Target, a copper amine oxidase N-terminal domain-containing protein from Cohnella: MKKSMKKTAALMLGAAIAMSATGAAAYAEETAMPTKLWFQVGNYNVGIDDSVETLDTTPYIQNGVTFVPFAVIAEKSGARINYDGKKTIYMKKSNNKDTYTFTIGSDKYVFNGEEKTLAAKLTVKSGRVVVPLRDIGTLLGWKVVSYDNQKKIVQMTM

Starting design, a 93-residue minibinder: DLFEKYKPLMEKAAEILKEVLEKYPGDLVERRRESRRAIKEFMKEQGVELVGVSVSVAYPGLAPPGYILIIRDGDKEVRFDIKIDEDGNISIE

The predicted pose of the binder on its target:
């Protein structure tokens, strides 16, 4: 592990290719949570404030519902997810109090012991869990501010 | 040809991913975040222009952990798909 990376963190340039701080705690302290996201159907790029990251699977639409990779939207919301290796995904929001339980292949989730319903089932694409963008985004505190029907771009703010 | 030129470097990239996965065994979001950070710093130290990074570390048993890395060498971009199987074997394509 390259511990020497910590001694270079003072540069603080912040560019998309440039370094963030090392380690989970140091990274969290030096990185402001994003307030803007955009996804585009079929695009491997996700917009995060003024930068772009590359996705490992693309957003898509099925039956009027836009799906996005779960891990990236959870990360950019400060949430944590844990997959049990079977069908269950646990999500804990950044407040460390709100805990959700999702099931792959189901449109049901549990919050505080109460079952709730998503607009679509959680599913798997290319070995990655994908989720209904609007439902999960709302749970994570995002608001949809625009949707471009021609380009299939969803913009969200927090 | 560019693939063979960079393949040894990509083997080192896979070792970085292994180290991150060991450090964060139960934190899937931190695995993704730290894996992206570590590879960007490594490539900077190596003088390699990294123009695309995708990390898959969130779903043990559904997908192998890995990187998709896009590097620029002159006017050419080369893509590498790096995966670590259940036995720890590295594949680079």
């Amino acid at each position: 592990m390259k511990k020497s990376m910590k001694k270079t963190a003072a540069l603080m340039l912040g560019a998309a290719i440039a370094m963030s701080a090392t380690g989970a705690a140091a990274y969290a302290e030096e990185t402001a949570m994003p307030t803007k996201l955009w996804f585009q159907v079929g695009n491997y790029n996700v917009g995060i404030d003024d930068s772009v990251e590359t996705l490992d699977t693309t957003p898509y639409i099925q039956n009027g519902v836009t799906f996005v990779p779960f891990a990236v939207i959870a990360e950019k919301s400060g949430a944590r997810i844990n997959y049990d290796g079977k069908k269950t995904i646990y999500m804990k929001k950044s407040n460390n109090k709100d805990t959700y339980t999702f099931t792959i292949g189901s449109d049901k989730y549990v919050f505080n012991g109460e079952e709730k319903t998503l607009a679509a089932k959680l599913t798997v694409k290319s070995g990655r869990v994908v989720v209904p963008l609007r439902d999960i985004g709302t749970l994570l505190g995002w608001k949809v501010v625009s949707y471009d029907n021609q380009k299939k771009i969803v913009q969200m703010t927090m | 040809d560019l693939f063979e030129k960079y393949k040894p470097l990509m083997e080192k990239a896979a070792e970085i991913l292994k180290e991150v996965l060991e450090k964060y065994p139960g934190d899937l979001v931190e695995r993704r975040r730290e894996s992206r950070r570590a590879i960007k710093e490594f490539m900077k130290e190596q003088g390699v222009e990294l123009v695309g990074v995708s990390v898959s570390v969130a779903y043990p048993g559904l997908a192998p952990p890995g990187y998709i890395l896009i590097i620029r060498d002159g006017d050419k971009e080369v893509r590498f798909d790096i995966k670590i199987d259940e036995d720890g074997n590295i594949s680079i394509e």

All structures and outcomes described here were computed, not measured, and may not reflect real binding.

The target site combined a largely hydrophobic patch (I81, Y83, V129) with acidic E53 and E75 and basic R80 and R128. In the starting design, binder helix 2 laid L28 against target I81 and Y83, and V29 against A74, E75, R80 and I81, while its R32 and R36 formed salt bridges in the acidic region. A binder loop placed Y59, P60 and L62 around target Y83. Each trial mutated the best design so far, termed the template, and was compared with it.

Trial 1 combined Y59F and A63G, and the variant was predicted to perform worse than the template. In the binder loop, Y59 had rested on target Y83, R128 and V129, and A63 on G127. The mutations removed only a hydroxyl and a methyl group, yet the variant could not be placed reliably on the target. Glycine may have loosened the loop, although neither mutation was isolated.

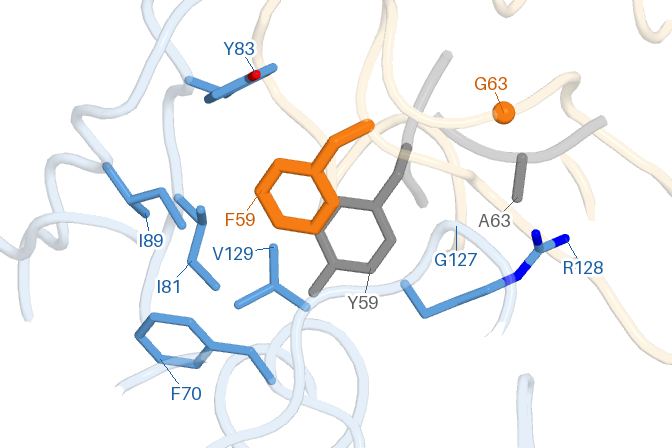
Y59F and A63G near target Y83, G127, R128 and V129, with old side chains in gray, new ones in orange and target residues in blue. The close-ups each come from a single predicted structure, whose polar contacts are dashed; some don't hold up in repeat predictions, and the text doesn't count them.

Trial 2, R37F with L62S, was a loser for predicted binding. Binder R37, in helix 2, had no stable target contact, whereas loop residue L62 had covered target Y83 and G127. No dependable binding mode emerged, possibly because the small, polar serine could not replace that nonpolar cover.

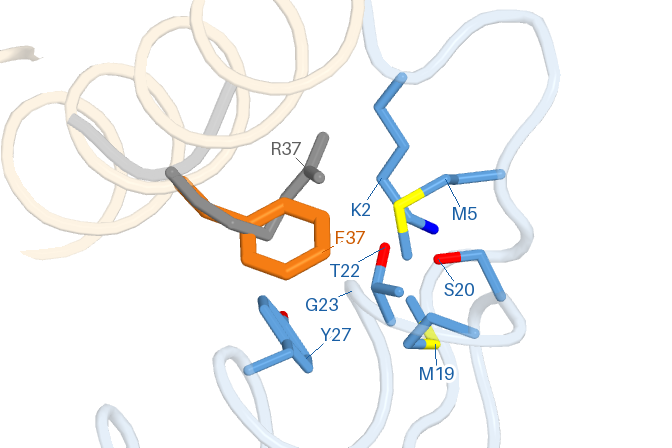
R37F, shown with target M19, S20, T22 and Y27.

In trial 3, V29L and Y59I left the template the better predicted binder. Both mutations altered interface residues, enlarging the helix side chain that lay against target A74 and I81 and putting a β-branched one into the loop beside Y83. The resulting complex was too uncertain to show which fitted poorly.

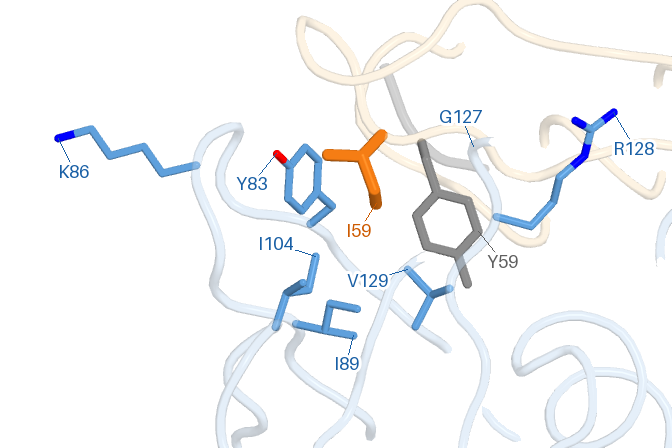
Y59I near target Y83, I89 and V129.

Trial 4, E34M with Y59R, amounted to a loss in modelled binding. Binder E34, in helix 2, had made no lasting target contact, and the variant's position was unresolved. Replacing an aromatic ring with a charged group beside target Y83 and V129 was a plausible cause.

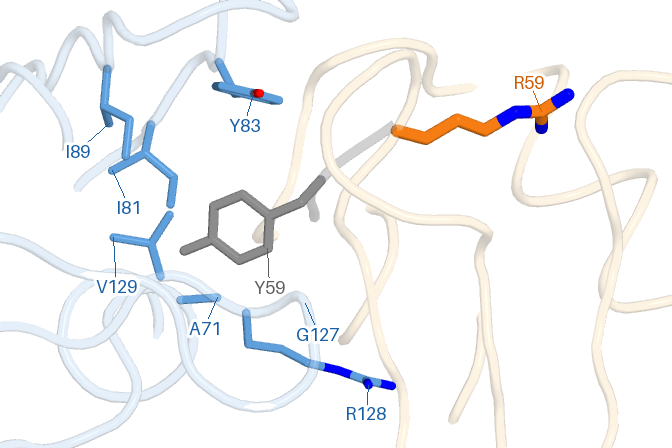
Y59R near target I81, Y83 and V129, with the variant overlaid on the earlier design's pose.

Trial 5 introduced L50Q and Y59R, and the predicted hold on the target was looser. Binder loop residue L50 had not engaged the target consistently, and again no reliable complex was obtained. The shared Y59R was the likelier cause in both trials, although it was not tested alone.

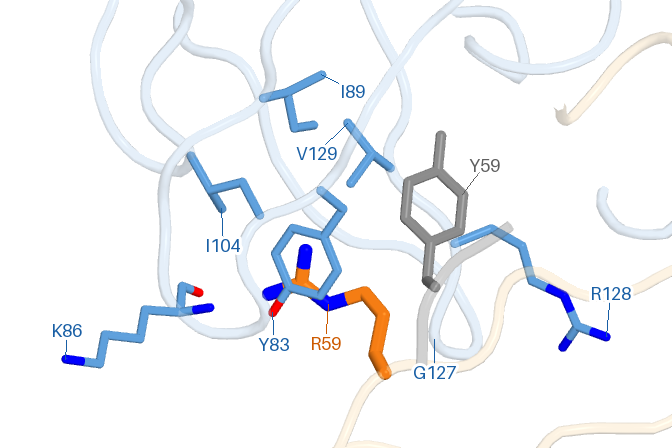
Y59R near target Y83, K86 and R128, with the variant overlaid on the earlier design's pose.

Trial 6 paired S35M with Y59L, and the variant was predicted to perform worse than the template. Binder S35, in helix 2, had no regular target partner, while Y59 had lain on the hydrophobic patch. Without a trustworthy placement, the contacts could not assign the loss to either mutation.

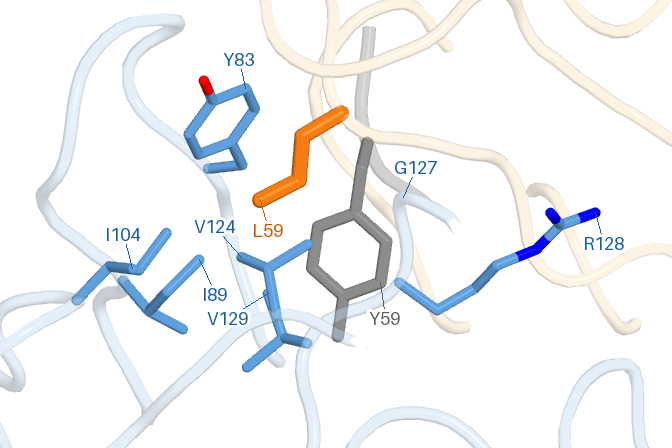
Y59L near target Y83, G127 and V129.

Trial 7, D27G with E34M, was neutral for predicted binding and was not retained. Binder loop position 27 exchanged a salt bridge with target R80 for a backbone hydrogen bond to N82, while position 34 stayed uninvolved. As the binder shifted, its S54 gained a hydrogen bond to the target T54 backbone and its R33 left E75. These changes may have offset one another.

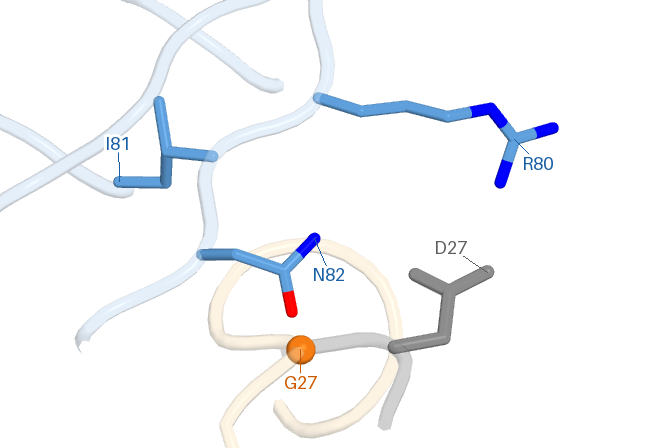
D27G beside target R80, I81 and N82.

In trial 8, with Y59L alone, the template was far outperformed in predicted binding, and the variant replaced it. Leucine kept the contacts with target Y83 and V129, gave up R128 and formed a backbone-to-backbone hydrogen bond with G127. In the shifted pose, binder A58 met R128 and binder A63 left G127. The smaller aliphatic side chain probably let the loop seat better. This result also implicated S35M, at least in that pairing, in the trial 6 loss.

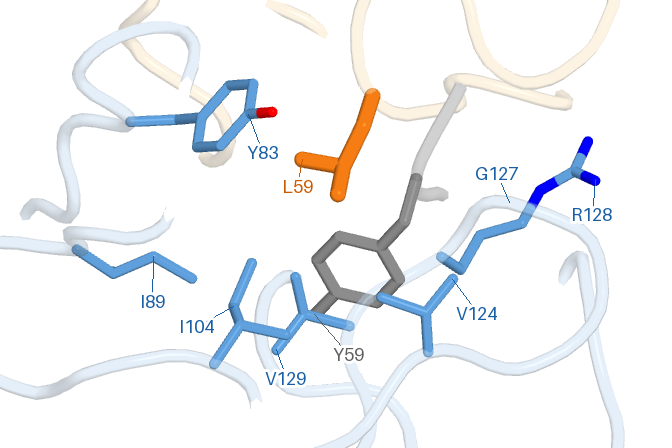
Y59L among target Y83, G127, R128 and V129.

Trial 9, S54A with D81N, was a loss for computed binding. Binder position 54, in strand 1, still touched target T54, and position 81, in strand 3, had no stable contact before or after. The binder moved and brought its V57 against target A71, but the contacts did not explain the decline.

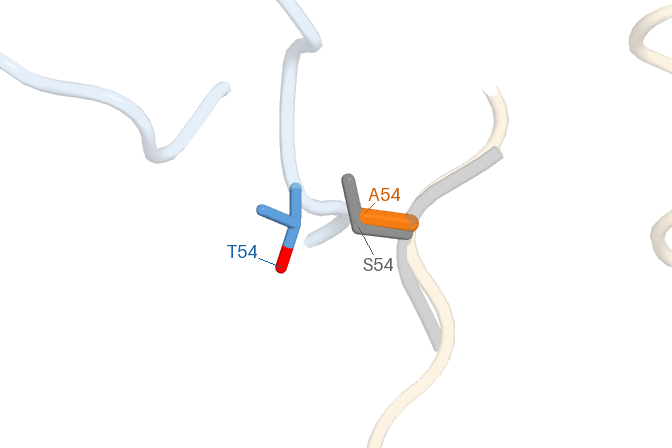
S54A beside target T54, with the old binder overlaid on the new pose.

Trial 10 introduced D1E and S54H, and the predicted hold was neither tighter nor looser. The binder's first residue remained unengaged. H54 added a hydrogen bond to target T54, and binder S56 gained contacts with D56 and R128. These additions brought no evident advantage, and the template was kept.

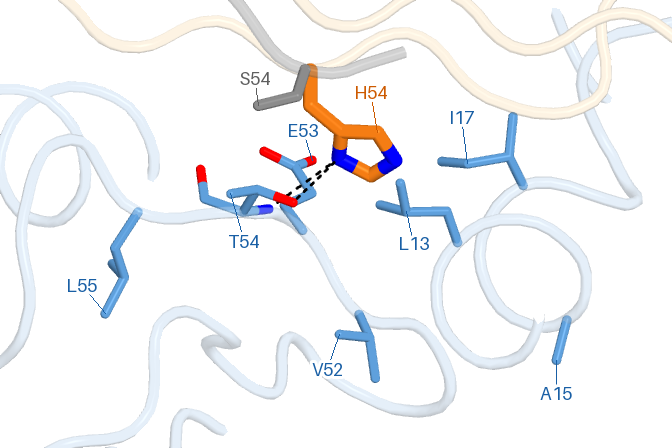
S54H near target E53, T54 and L55.

Trial 11 combined L28P and L59Y, and the variant was predicted to perform far worse than the template. Both leucines had lain against target Y83 and made backbone hydrogen bonds, L28 with I81 and L59 with G127. The variant had no credible placement. Restoring tyrosine undid the trial 8 mutation, and proline, which lacks an amide hydrogen, may also have broken the pairing with I81.

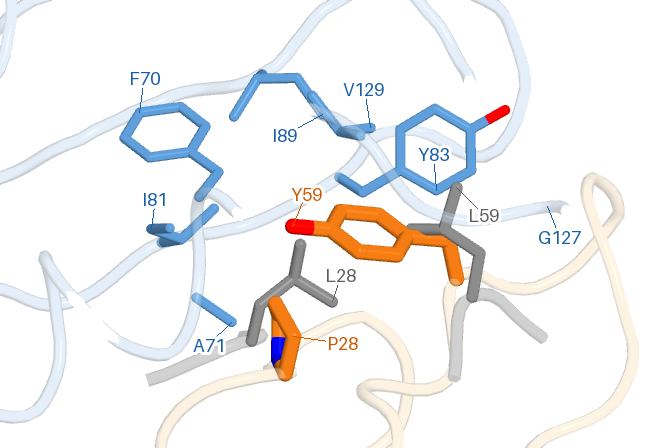
L59Y and L28P near target I81, Y83, G127 and V129.

Trial 12, R33V with K40R, was a winner for predicted binding, and both helix 2 mutations entered the template. V33 kept the contact with target E75. Unlike the lysine, R40 reached target Y27 and formed a salt bridge with E30. The pose also shifted, giving binder G26 and D27 hydrogen bonds to target N82, and binder R36 a salt bridge with E75. Either mutation could have contributed.

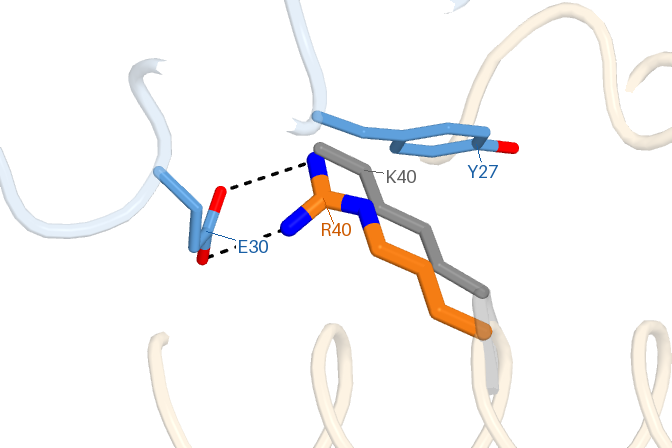
K40R with target Y27 and E30.

In trial 13, A58E and G66W left the template by far the better predicted binder. In the loop, E58 replaced alanine's packing against target R128 with a salt bridge, while strand 2 position 66 only grazed R128 before and after. The binder shifted, perhaps because the added bulk disturbed the loop. The new charge pair was not enough to prevent the loss.

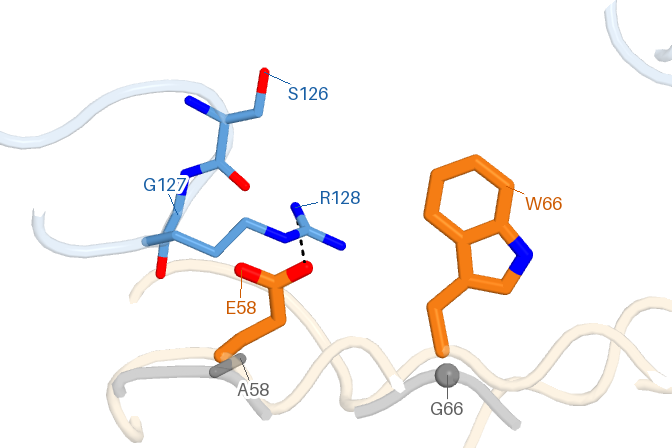
A58E and G66W near target S126, G127 and R128.

Trial 14, L59F alone, was a large loss for modelled binding. Phenylalanine retained leucine's contacts, including the hydrogen bond with target G127, and also reached I89 and R128. Binder L62 gained G127, but binder A58 lost R128. Together with the tyrosine result, this suggested that an aromatic ring fitted the patch less well than leucine, despite touching more of it.

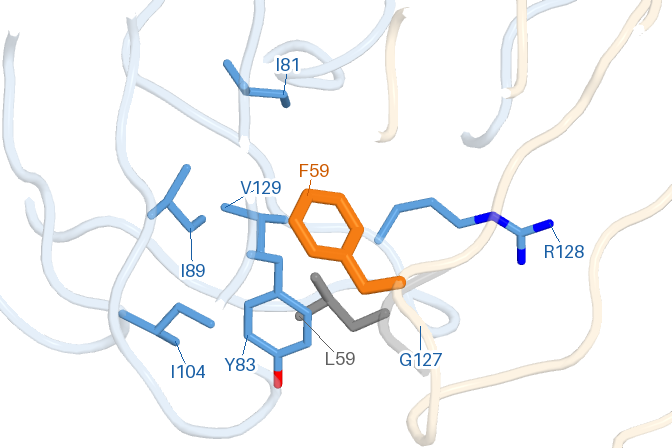
L59F among target Y83, I89, R128 and V129.

Trial 15 introduced L50V and P64Y, and the predicted hold was much looser. Both binder loop positions lost backbone hydrogen bonds, position 50 to target Y27 and position 64 to R128, which the tyrosine scarcely reached. Binder S56 also lost its backbone bond to R128. Removing proline's constraint may have reshaped the loop, but L50V could not be excluded.

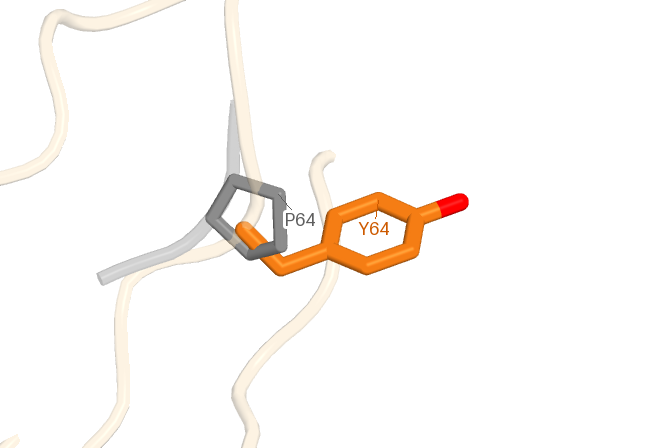
P64Y, with the old binder overlaid on the new pose and no target residue near enough to be drawn.

Trial 16 tested V33S, and the variant was predicted to perform worse than the template. Serine still touched target E75, but the binder shifted, so that its R32 left A71 and its R36 lost the salt bridge with E75. Some contacts were gained, including binder V29 with I81. Valine's larger nonpolar surface may have positioned helix 2 more favorably.

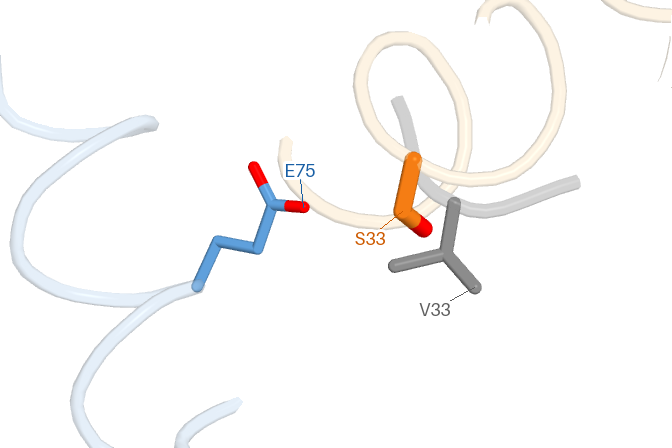
V33S beside target E75.

Trial 17, G26N with R40K, came out a winner for predicted binding, and both mutations were retained. In the loop before helix 2, N26 kept glycine's backbone hydrogen bond with target Y83, lost the one to N82 and added packing against Y83. Binder D27 regained its salt bridge with R80. K40 gave up target Y27 and E30, so those contacts appeared dispensable here, although the two mutations were not separated.

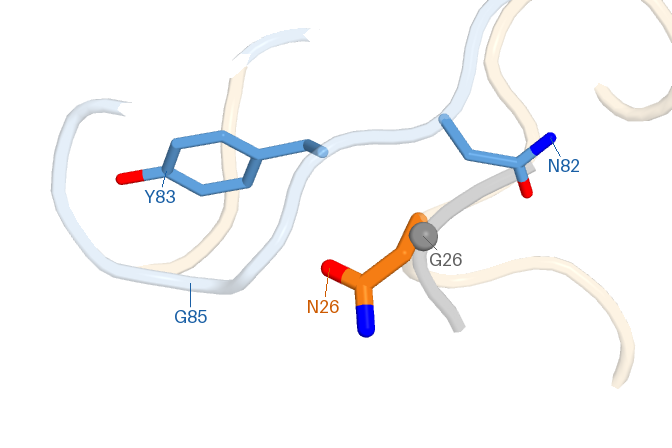
G26N near target N82, Y83 and G85.

The trial 17 variant was the best design overall, with far better predicted binding than the start. Its net mutations were G26N, R33V and Y59L.

Final sequence: DLFEKYKPLMEKAAEILKEVLEKYPNDLVERRVESRRAIKEFMKEQGVELVGVSVSVALPGLAPPGYILIIRDGDKEVRFDIKIDEDGNISIE

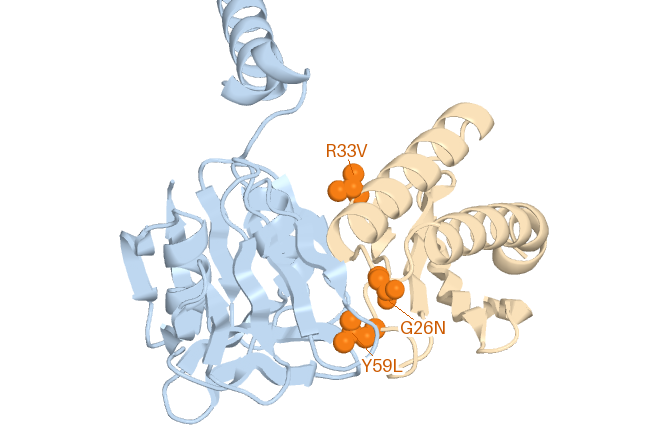
The final complex, with the target in pale blue, the binder in pale orange and side chains that differ from the start as orange spheres.

The predictions favored a binder that surrounded target Y83 and paired with the nearby backbone. The clearest preference was for leucine at binder position 59, lying on Y83 and V129 and hydrogen-bonded to G127. Nonpolar A58, P60 and L62 flanked it, against target R128, Y83 and V124, respectively. Binder N26 and L28 supplied backbone bonds to Y83 and I81. Along helix 2, compact valines at 29 and 33 lay against target E75, while arginines at 32 and 36 complemented the acidic region. Polar binder S54 and S56 bonded to the target L55 backbone and to R128.

The predictions disfavored aromatic residues at binder position 59 and serine at 33, each on evidence from single mutations. Paired mutations argued less directly against arginine at 59, proline at 28, methionine at 35, serine at 62 and added bulk at 58, 64 or 66. Extra contacts alone did not reliably improve predicted binding, which appeared to depend more on how well the loop fitted against Y83.